Side-chain choices in a minibinder against a DUF86 domain-containing protein

The target was a DUF86 domain-containing protein, possibly just one domain of it. Its site combined helical surface with a short stretch of strand and loop, and was rich in aspartates.

Target sequence: MRKDDRIRIRHMLDAAKEAISFIKGKKRGDLDTDRMLVLSLVKSIEIMGEAASKVTKESRDNHLEVPWLNIIGMRNRLIHVYFDIDLDRVWDTITDDLPPVIAALEKIVQKEEKPSSLE

Starting binder, 92 residues: SYLAELFREYLKVFPRALEDPEVARYYEELRRRNPPLFYKQLRRIVYGARDEFYDRHGRYPRIEDVRRGNPDLLELLRRRFRGAFEAARRAQ

Predicted complex (target, then binder):
Amino acid sequence: MRKDDRIRIRHMLDAAKEAISFIKGKKRGDLDTDRMLVLSLVKSIEIMGEAASKVTKESRDNHLEVPWLNIIGMRNRLIHVYFDIDLDRVWDTITDDLPPVIAALEKIVQKEEKPSSLE
Amino acid sequence: SYLAELFREYLKVFPRALEDPEVARYYEELRRRNPPLFYKQLRRIVYGARDEFYDRHGRYPRIEDVRRGNPDLLELLRRRFRGAFEAARRAQ
């Protein structure tokens, strides 16, 4: 795997974990009253999508367990075209969709770092 | 809000996508026994159908598409209801 792709995958993982950390101890209703939390979650998802868009096609094709196109488009799907952030979709995305993605990305990162552990 | 109004229209229309009696019975029972989980699953199905409708038509479904039961939208909903039902059965 190219060095730049490993860096971008690490950035995706870090951004996804950051979003999870922001909602720790929170409830769905907190999104109705905490605008800074909402904007932080959307920004973390945007960062993850931007990093994903810069991963090469070769690496994406070798890791189809990661939903690349969904991740790249994720931020835009959270915002209704004209008006506001879809808070239910933000919550569902963080709580339902990110954990499997984090698991897949951790597996990729661990595999890329493990060859040195055999030394 | 517009998003709230739009979702209420999906609540009125979704039974038309439950043409398979086994699928319909599953979601009717889910709505009765676990309303929070039912609404979450409905939201997930609507998100996917809406996104795929965009991929096909270059636009999102409008509230009138939902109210009238646009045939393409209903088919997308039907497939996703069935897919989620089948996934739930495999997890048992």

One part of the site centered on the target's His80, Val81, Tyr82, Asp84 and Asp86, and faced binder helix 1. The other comprised the target's helical Arg77, Asp88, Arg89, Asp92, Asp96 and Asp97, and faced binder helix 3. All structures and binding outcomes here were computed, not measured. Each variant was made from the best design so far and compared with it, and every substitution was in the binder.

The modeled complex suggested that p.Leu3Glu with p.Tyr47Arg greatly loosened binding relative to the start. Binder Leu3 had rested against target His80 and Asp86, while Tyr47 had packed and hydrogen-bonded with target Arg89 and Asp92. The variant could not be placed reliably. Either new charge may have met a like charge, but their effects were not separated.

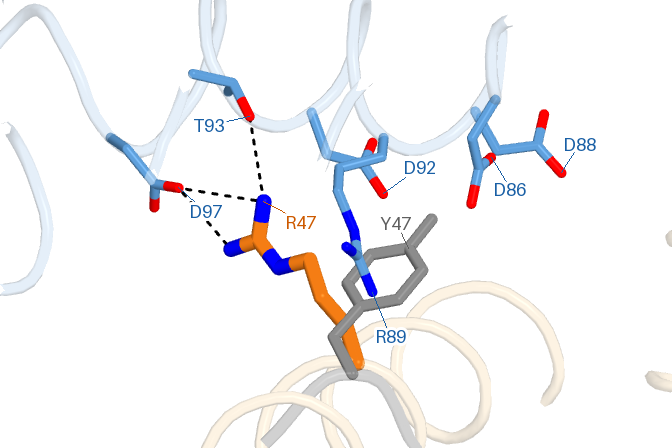
The p.Tyr47Arg substitution near target Asp88, Arg89 and Asp92, with the old side chain gray, the new one orange and target residues blue. Only one of the repeated predictions is pictured each time, with dashes for its possible hydrogen bonds; some don't hold up in repeat predictions, and the text doesn't count them.

Were the binder to take on p.Lys40Val, the predicted result would be a large loss of binding. Binder Lys40 had formed a salt bridge with target Asp96, which a short, uncharged valine cannot do. That loss plausibly explained why no dependable binding arrangement emerged.

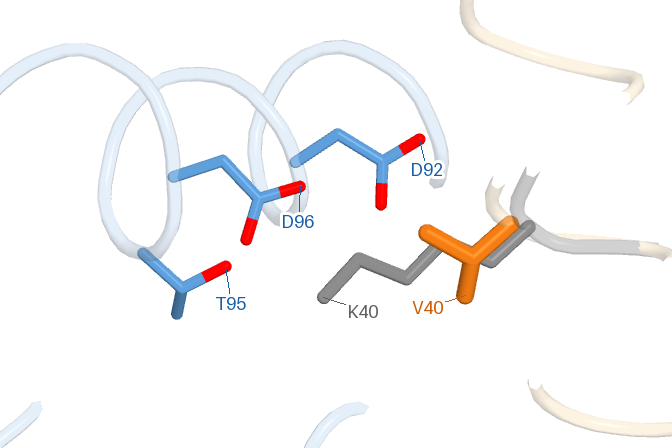
The p.Lys40Val variant laid onto the earlier pose, beside target Asp92, Thr95 and Asp96.

In the event of p.Tyr60Leu, affinity was predicted to decrease sharply. Tyr60 sat in a binder loop without any lasting target contact, and the leucine variant's placement was uncertain, so the contacts did not explain this result.

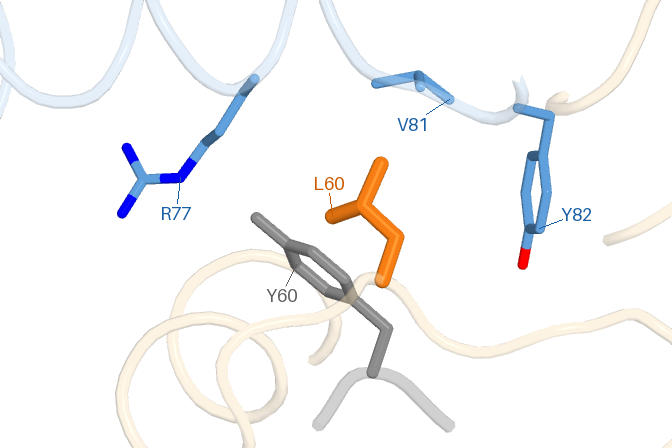
The p.Tyr60Leu substitution with target Arg77, Val81 and Tyr82.

Introducing p.Lys40Arg lowered the computed affinity, though less severely than valine had. Arginine kept the positive charge that had paired with target Asp96, yet gave no trustworthy complex. Charge alone seemed insufficient here, and lysine's slimmer tip may have fitted the salt bridge better.

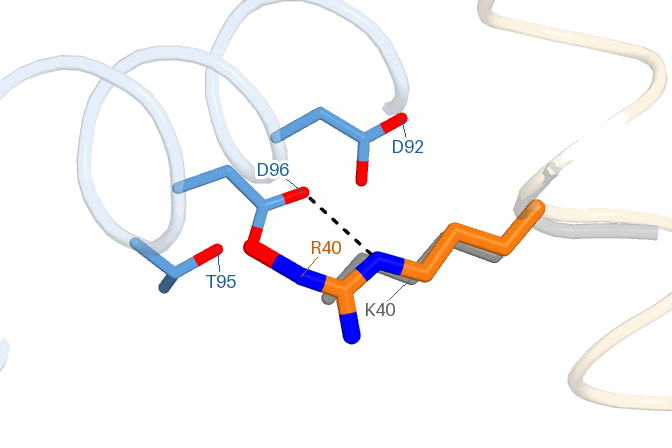
The p.Lys40Arg substitution near target Asp92, Thr95 and Asp96.

With p.Arg50Leu, the binder was expected to bind less tightly. Arg50, in binder helix 3, had no consistent target partner at this stage, and the variant's position on the target was unresolved. No lost contact accounted for the decline.

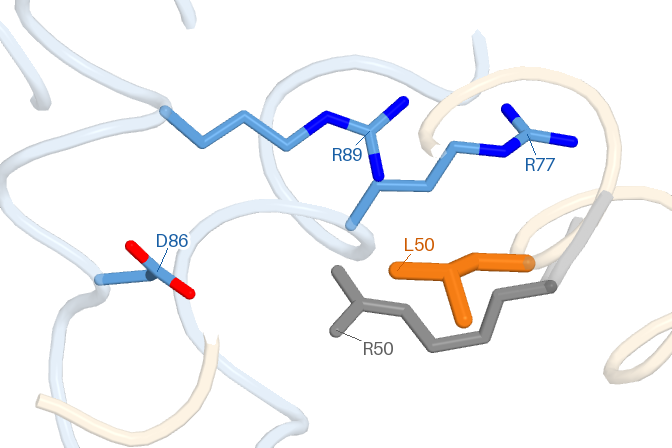
The p.Arg50Leu substitution beside target Arg77, Asp86 and Arg89.

Modeling suggested that p.Arg43Asp loosened binding a great deal. Binder Arg43 had lain against target Asp88 and formed a salt bridge with Asp92. The variant had no reliable pose, but an aspartate facing two target aspartates would presumably turn attraction into repulsion. The start remained the best design so far.

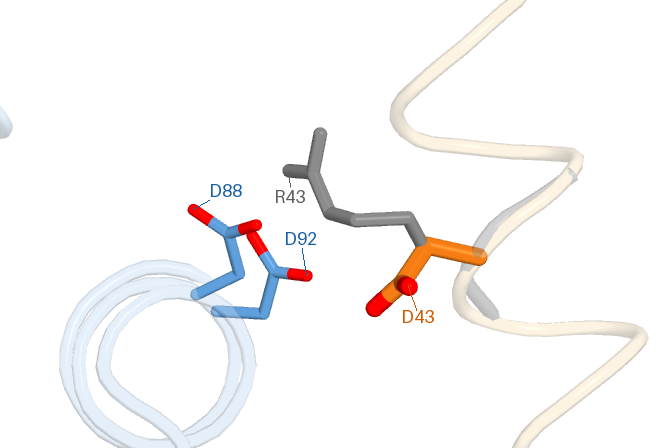
The p.Arg43Asp variant overlaid on the earlier pose, with target Asp88 and Asp92.

When the binder took on p.Tyr60Gln, the predicted result was an improvement in binding. Where tyrosine had found no steady partner, binder Gln60 touched and hydrogen-bonded to target His80. Binder Tyr2 also gained packing against target Val81. A flexible amide apparently let the loop reach a polar partner, and this variant became the best design so far.

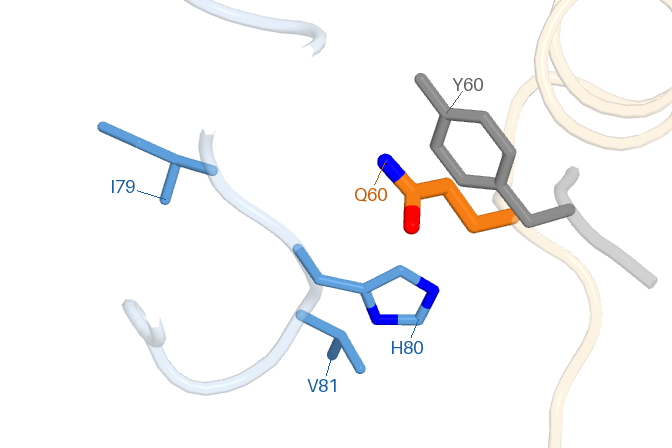
The p.Tyr60Gln substitution with target Ile79, His80 and Val81.

In the case of p.Leu3Ser plus p.Asp55Glu, affinity was predicted to increase. Binder Leu3 had by then been lying against target His80, Asp84 and Asp86. Ser3 kept the Asp86 contact and hydrogen-bonded to Asp84 through both backbone and side chain, a natural role for a small hydroxyl residue beside a carboxylate.

In binder helix 3, Asp55 had only grazed target Arg77, and Glu55 held no lasting contact. Elsewhere, target His80 gained packing from binder Tyr2 and a hydrogen bond from binder Arg50. Neither substitution was tested alone, so the credit belonged to the pair, and both were carried forward.

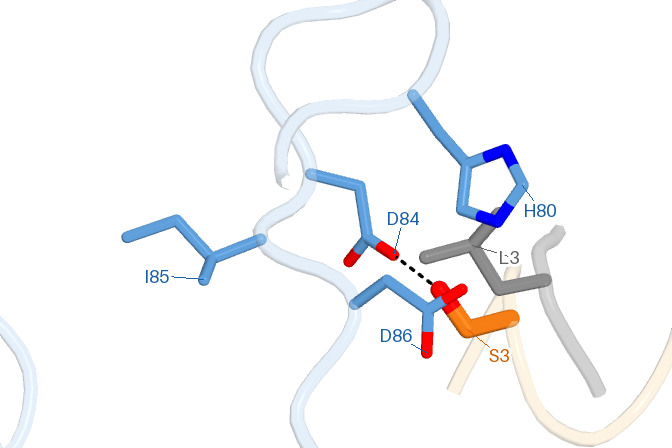
The p.Leu3Ser substitution among target His80, Asp84, Ile85 and Asp86.

Introducing p.Arg50Gln raised the predicted affinity greatly. Binder Arg50 had by now acquired hydrogen bonds to target His80 and the Arg77 backbone, plus a salt bridge with Asp86, but it also sat close to the target's positive Arg89. Gln50 merely brushed His80.

Relief of that repulsion may have outweighed the lost bonds. Leucine had also removed the charge and fared worse, although in the starting design, so glutamine's polarity or the intervening substitutions probably mattered too. This variant became the best design so far.

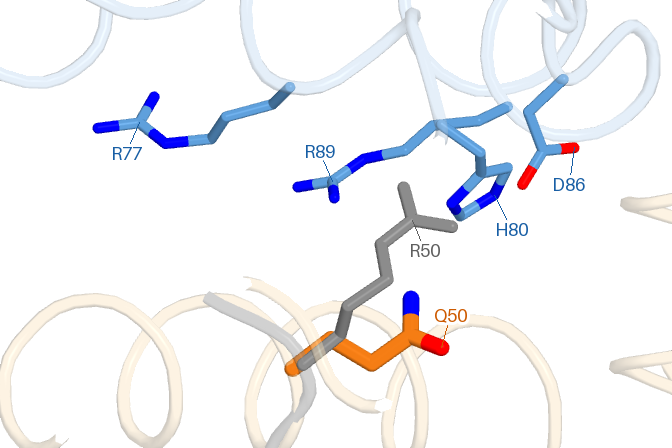
The p.Arg50Gln substitution with target Arg77, His80, Asp86 and Arg89.

With p.Tyr2Glu, the binder was expected to bind far less tightly. In helix 1, binder Tyr2 had nestled against target His80, Val81, Tyr82 and Asp84. Glutamate gave up that packing and put a negative charge near Asp84. Binder Gln60 also lost its hydrogen bonds to target His80 and the Ile79 backbone, suggesting that the ring helped hold this whole region in place.

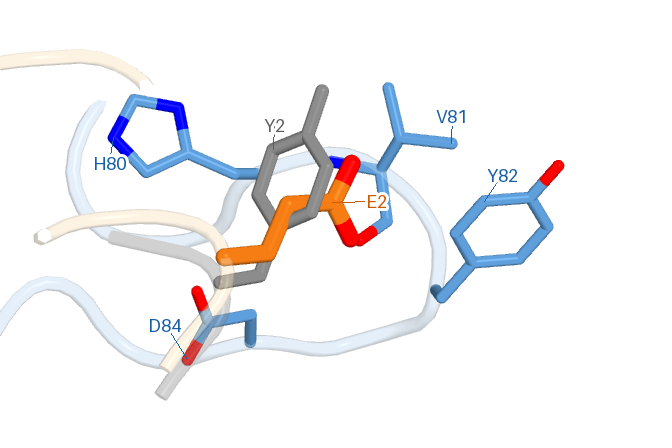
The p.Tyr2Glu substitution beside target His80, Val81, Tyr82 and Asp84.

The model indicated that p.Tyr2Trp together with p.Asp51Tyr loosened binding severely, leaving no credible pose. Binder Asp51, in helix 3, had formed salt bridges with target Arg77 and Arg89, which neutral tyrosine cannot replace. Tryptophan may also have been too bulky for Tyr2's place beside target His80, but the blame could not be divided.

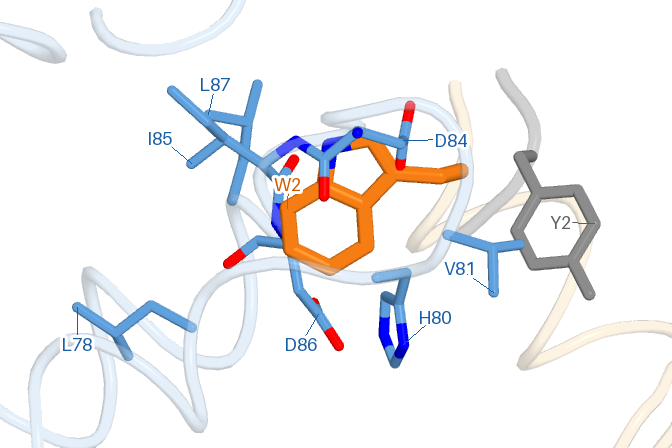
The p.Tyr2Trp substitution laid onto the earlier pose, near target His80, Val81, Asp84 and Asp86.

Were the binder to adopt p.Tyr47Glu, a large loss of binding would be expected. Binder Tyr47 had packed against target Arg89 and Asp92, hydrogen-bonding to Asp92 and to the backbone of Asp88 and Arg89. The variant could not be positioned with confidence. Glutamate lacked the ring and may also have been repelled by the target's aspartates.

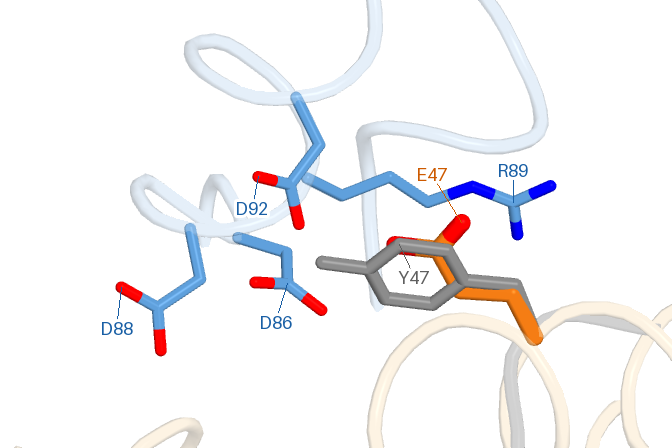
The p.Tyr47Glu variant superposed on the earlier pose, with target Asp86, Asp88, Arg89 and Asp92.

Given p.Tyr47Gln, affinity was predicted to fall steeply, again without a settled complex. Because glutamine is neutral, repulsion could not be the whole story at this position. More likely, packing on target Arg89 and Asp92 while reaching the nearby backbone required tyrosine's rigid ring and terminal hydroxyl.

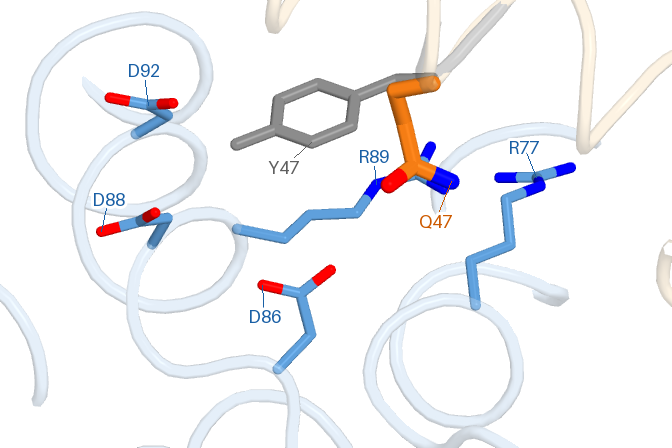
The p.Tyr47Gln variant laid onto the earlier pose, near target Asp88, Arg89 and Asp92.

Putting p.Leu6Asn into the binder lowered its modeled affinity greatly. Leu6, in binder helix 1, had leaned on target His80, whereas the asparagine variant had no dependable placement. A smaller, polar side chain probably made a poor surface for the histidine ring.

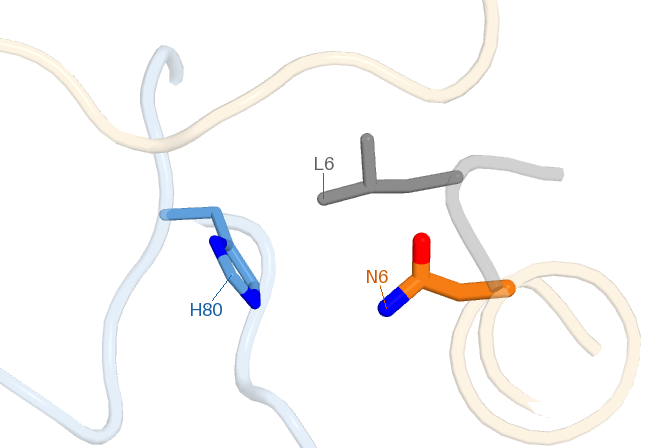
The p.Leu6Asn substitution next to target His80.

With p.Gln60Tyr, which restored the starting residue, the binder was expected to bind less tightly. The glutamine's hydrogen bonds to target His80 and the Ile79 backbone gave way to a glancing contact with target Arg77. This agreed with the earlier comparison of these side chains, and Gln60 stayed.

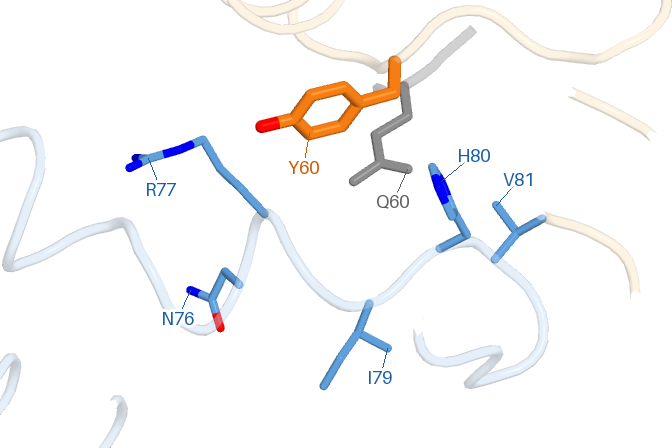
The p.Gln60Tyr substitution with target Arg77, Ile79 and His80.

The modeled complex suggested that p.Tyr2Phe with p.Gln60Met made binding much looser. Binder Phe2 touched target His80, Asp84 and Asp86, but no longer Val81 or Tyr82. Binder Met60 lay against target Arg77 and His80 without glutamine's hydrogen bonds. Binder Ser3 also shifted, trading its bonds to target Asp84 for bonds to Asp86 and the backbone of Leu87 and Asp88. Removing the two polar groups may have let helix 1 slip, though neither substitution was isolated.

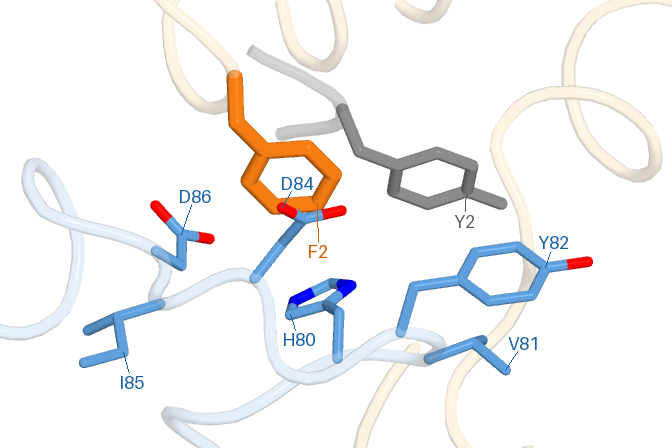
The p.Tyr2Phe substitution among target His80, Val81, Tyr82, Asp84 and Asp86.

If the binder took on p.Arg44Ala, the computed result would be a large loss of binding. Arg44, in binder helix 3, had formed a salt bridge with target Asp97, while alanine made no steady contact. Binder Tyr47 also lost its hydrogen bond to the target's Asp88 backbone, so the bridge may have helped seat the helix.

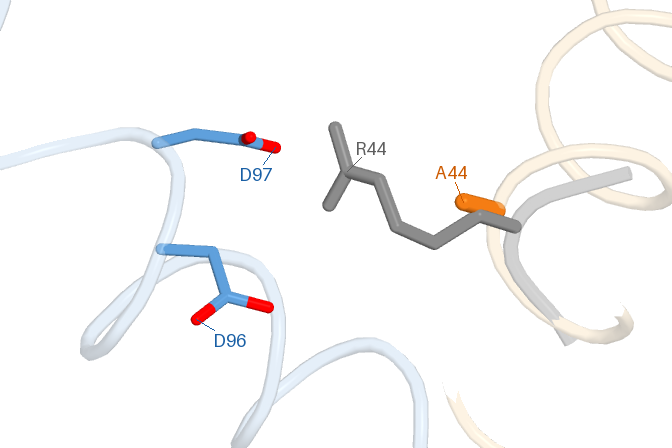
The p.Arg44Ala substitution near target Asp96 and Asp97.

In the event of p.Ser3Glu, affinity was expected to drop sharply. Binder Ser3 had hydrogen-bonded to target Asp84 and touched Asp86, and the variant yielded no convincing complex. A longer, negative side chain was probably unwelcome between those acids, consistent with the earlier double variant containing Glu3.

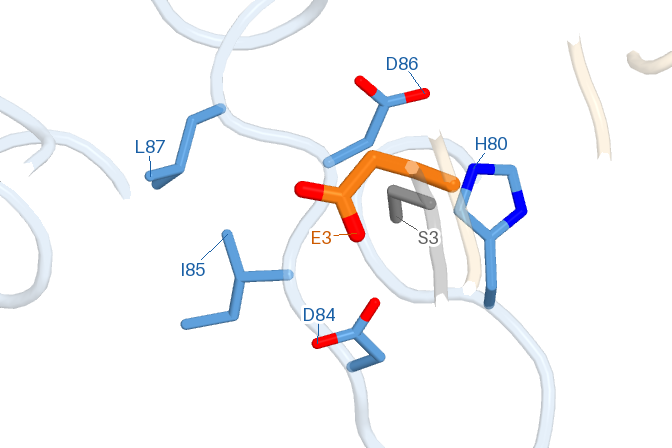
The p.Ser3Glu substitution with target His80, Asp84 and Asp86.

The best design overall carried p.Leu3Ser, p.Arg50Gln, p.Asp55Glu and p.Tyr60Gln. It was predicted to bind far better than the start, with a confidently modeled interface.

Final sequence: SYSAELFREYLKVFPRALEDPEVARYYEELRRRNPPLFYKQLRRIVYGAQDEFYERHGRQPRIEDVRRGNPDLLELLRRRFRGAFEAARRAQ

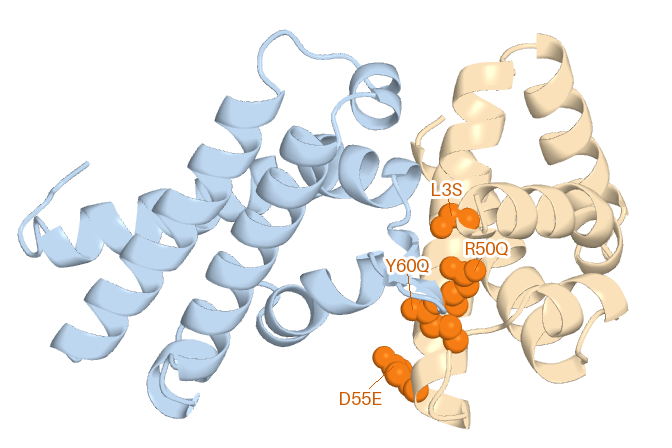
The whole final complex, with the target pale blue, the binder pale orange and the side chains that differ from the start as orange spheres.

Along binder helix 3, the predictions favored charges matched to the target: Lys40, Arg43 and Arg44 opposite target Asp96, Asp92 and Asp97, respectively, with lysine preferred even over arginine at position 40. Binder Tyr47 supplied both ring packing and hydrogen bonds. Binder Asp51 paired with target Arg77 and Arg89, although it was never changed alone. At binder position 50, near target Arg89, neutral and polar glutamine was favored over arginine despite making less contact.

Around target His80, the predictions favored packing from binder Tyr2 and Leu6 and a hydrogen-bonding amide at binder position 60. A small Ser3 suited target Asp84, with the caveat that it arrived together with Glu55. The things to avoid in the binder were acidic side chains at positions 2, 3, 43 and 47, removal of the helix 3 salt bridges, and amides in place of the packing residues Leu6 and Tyr47.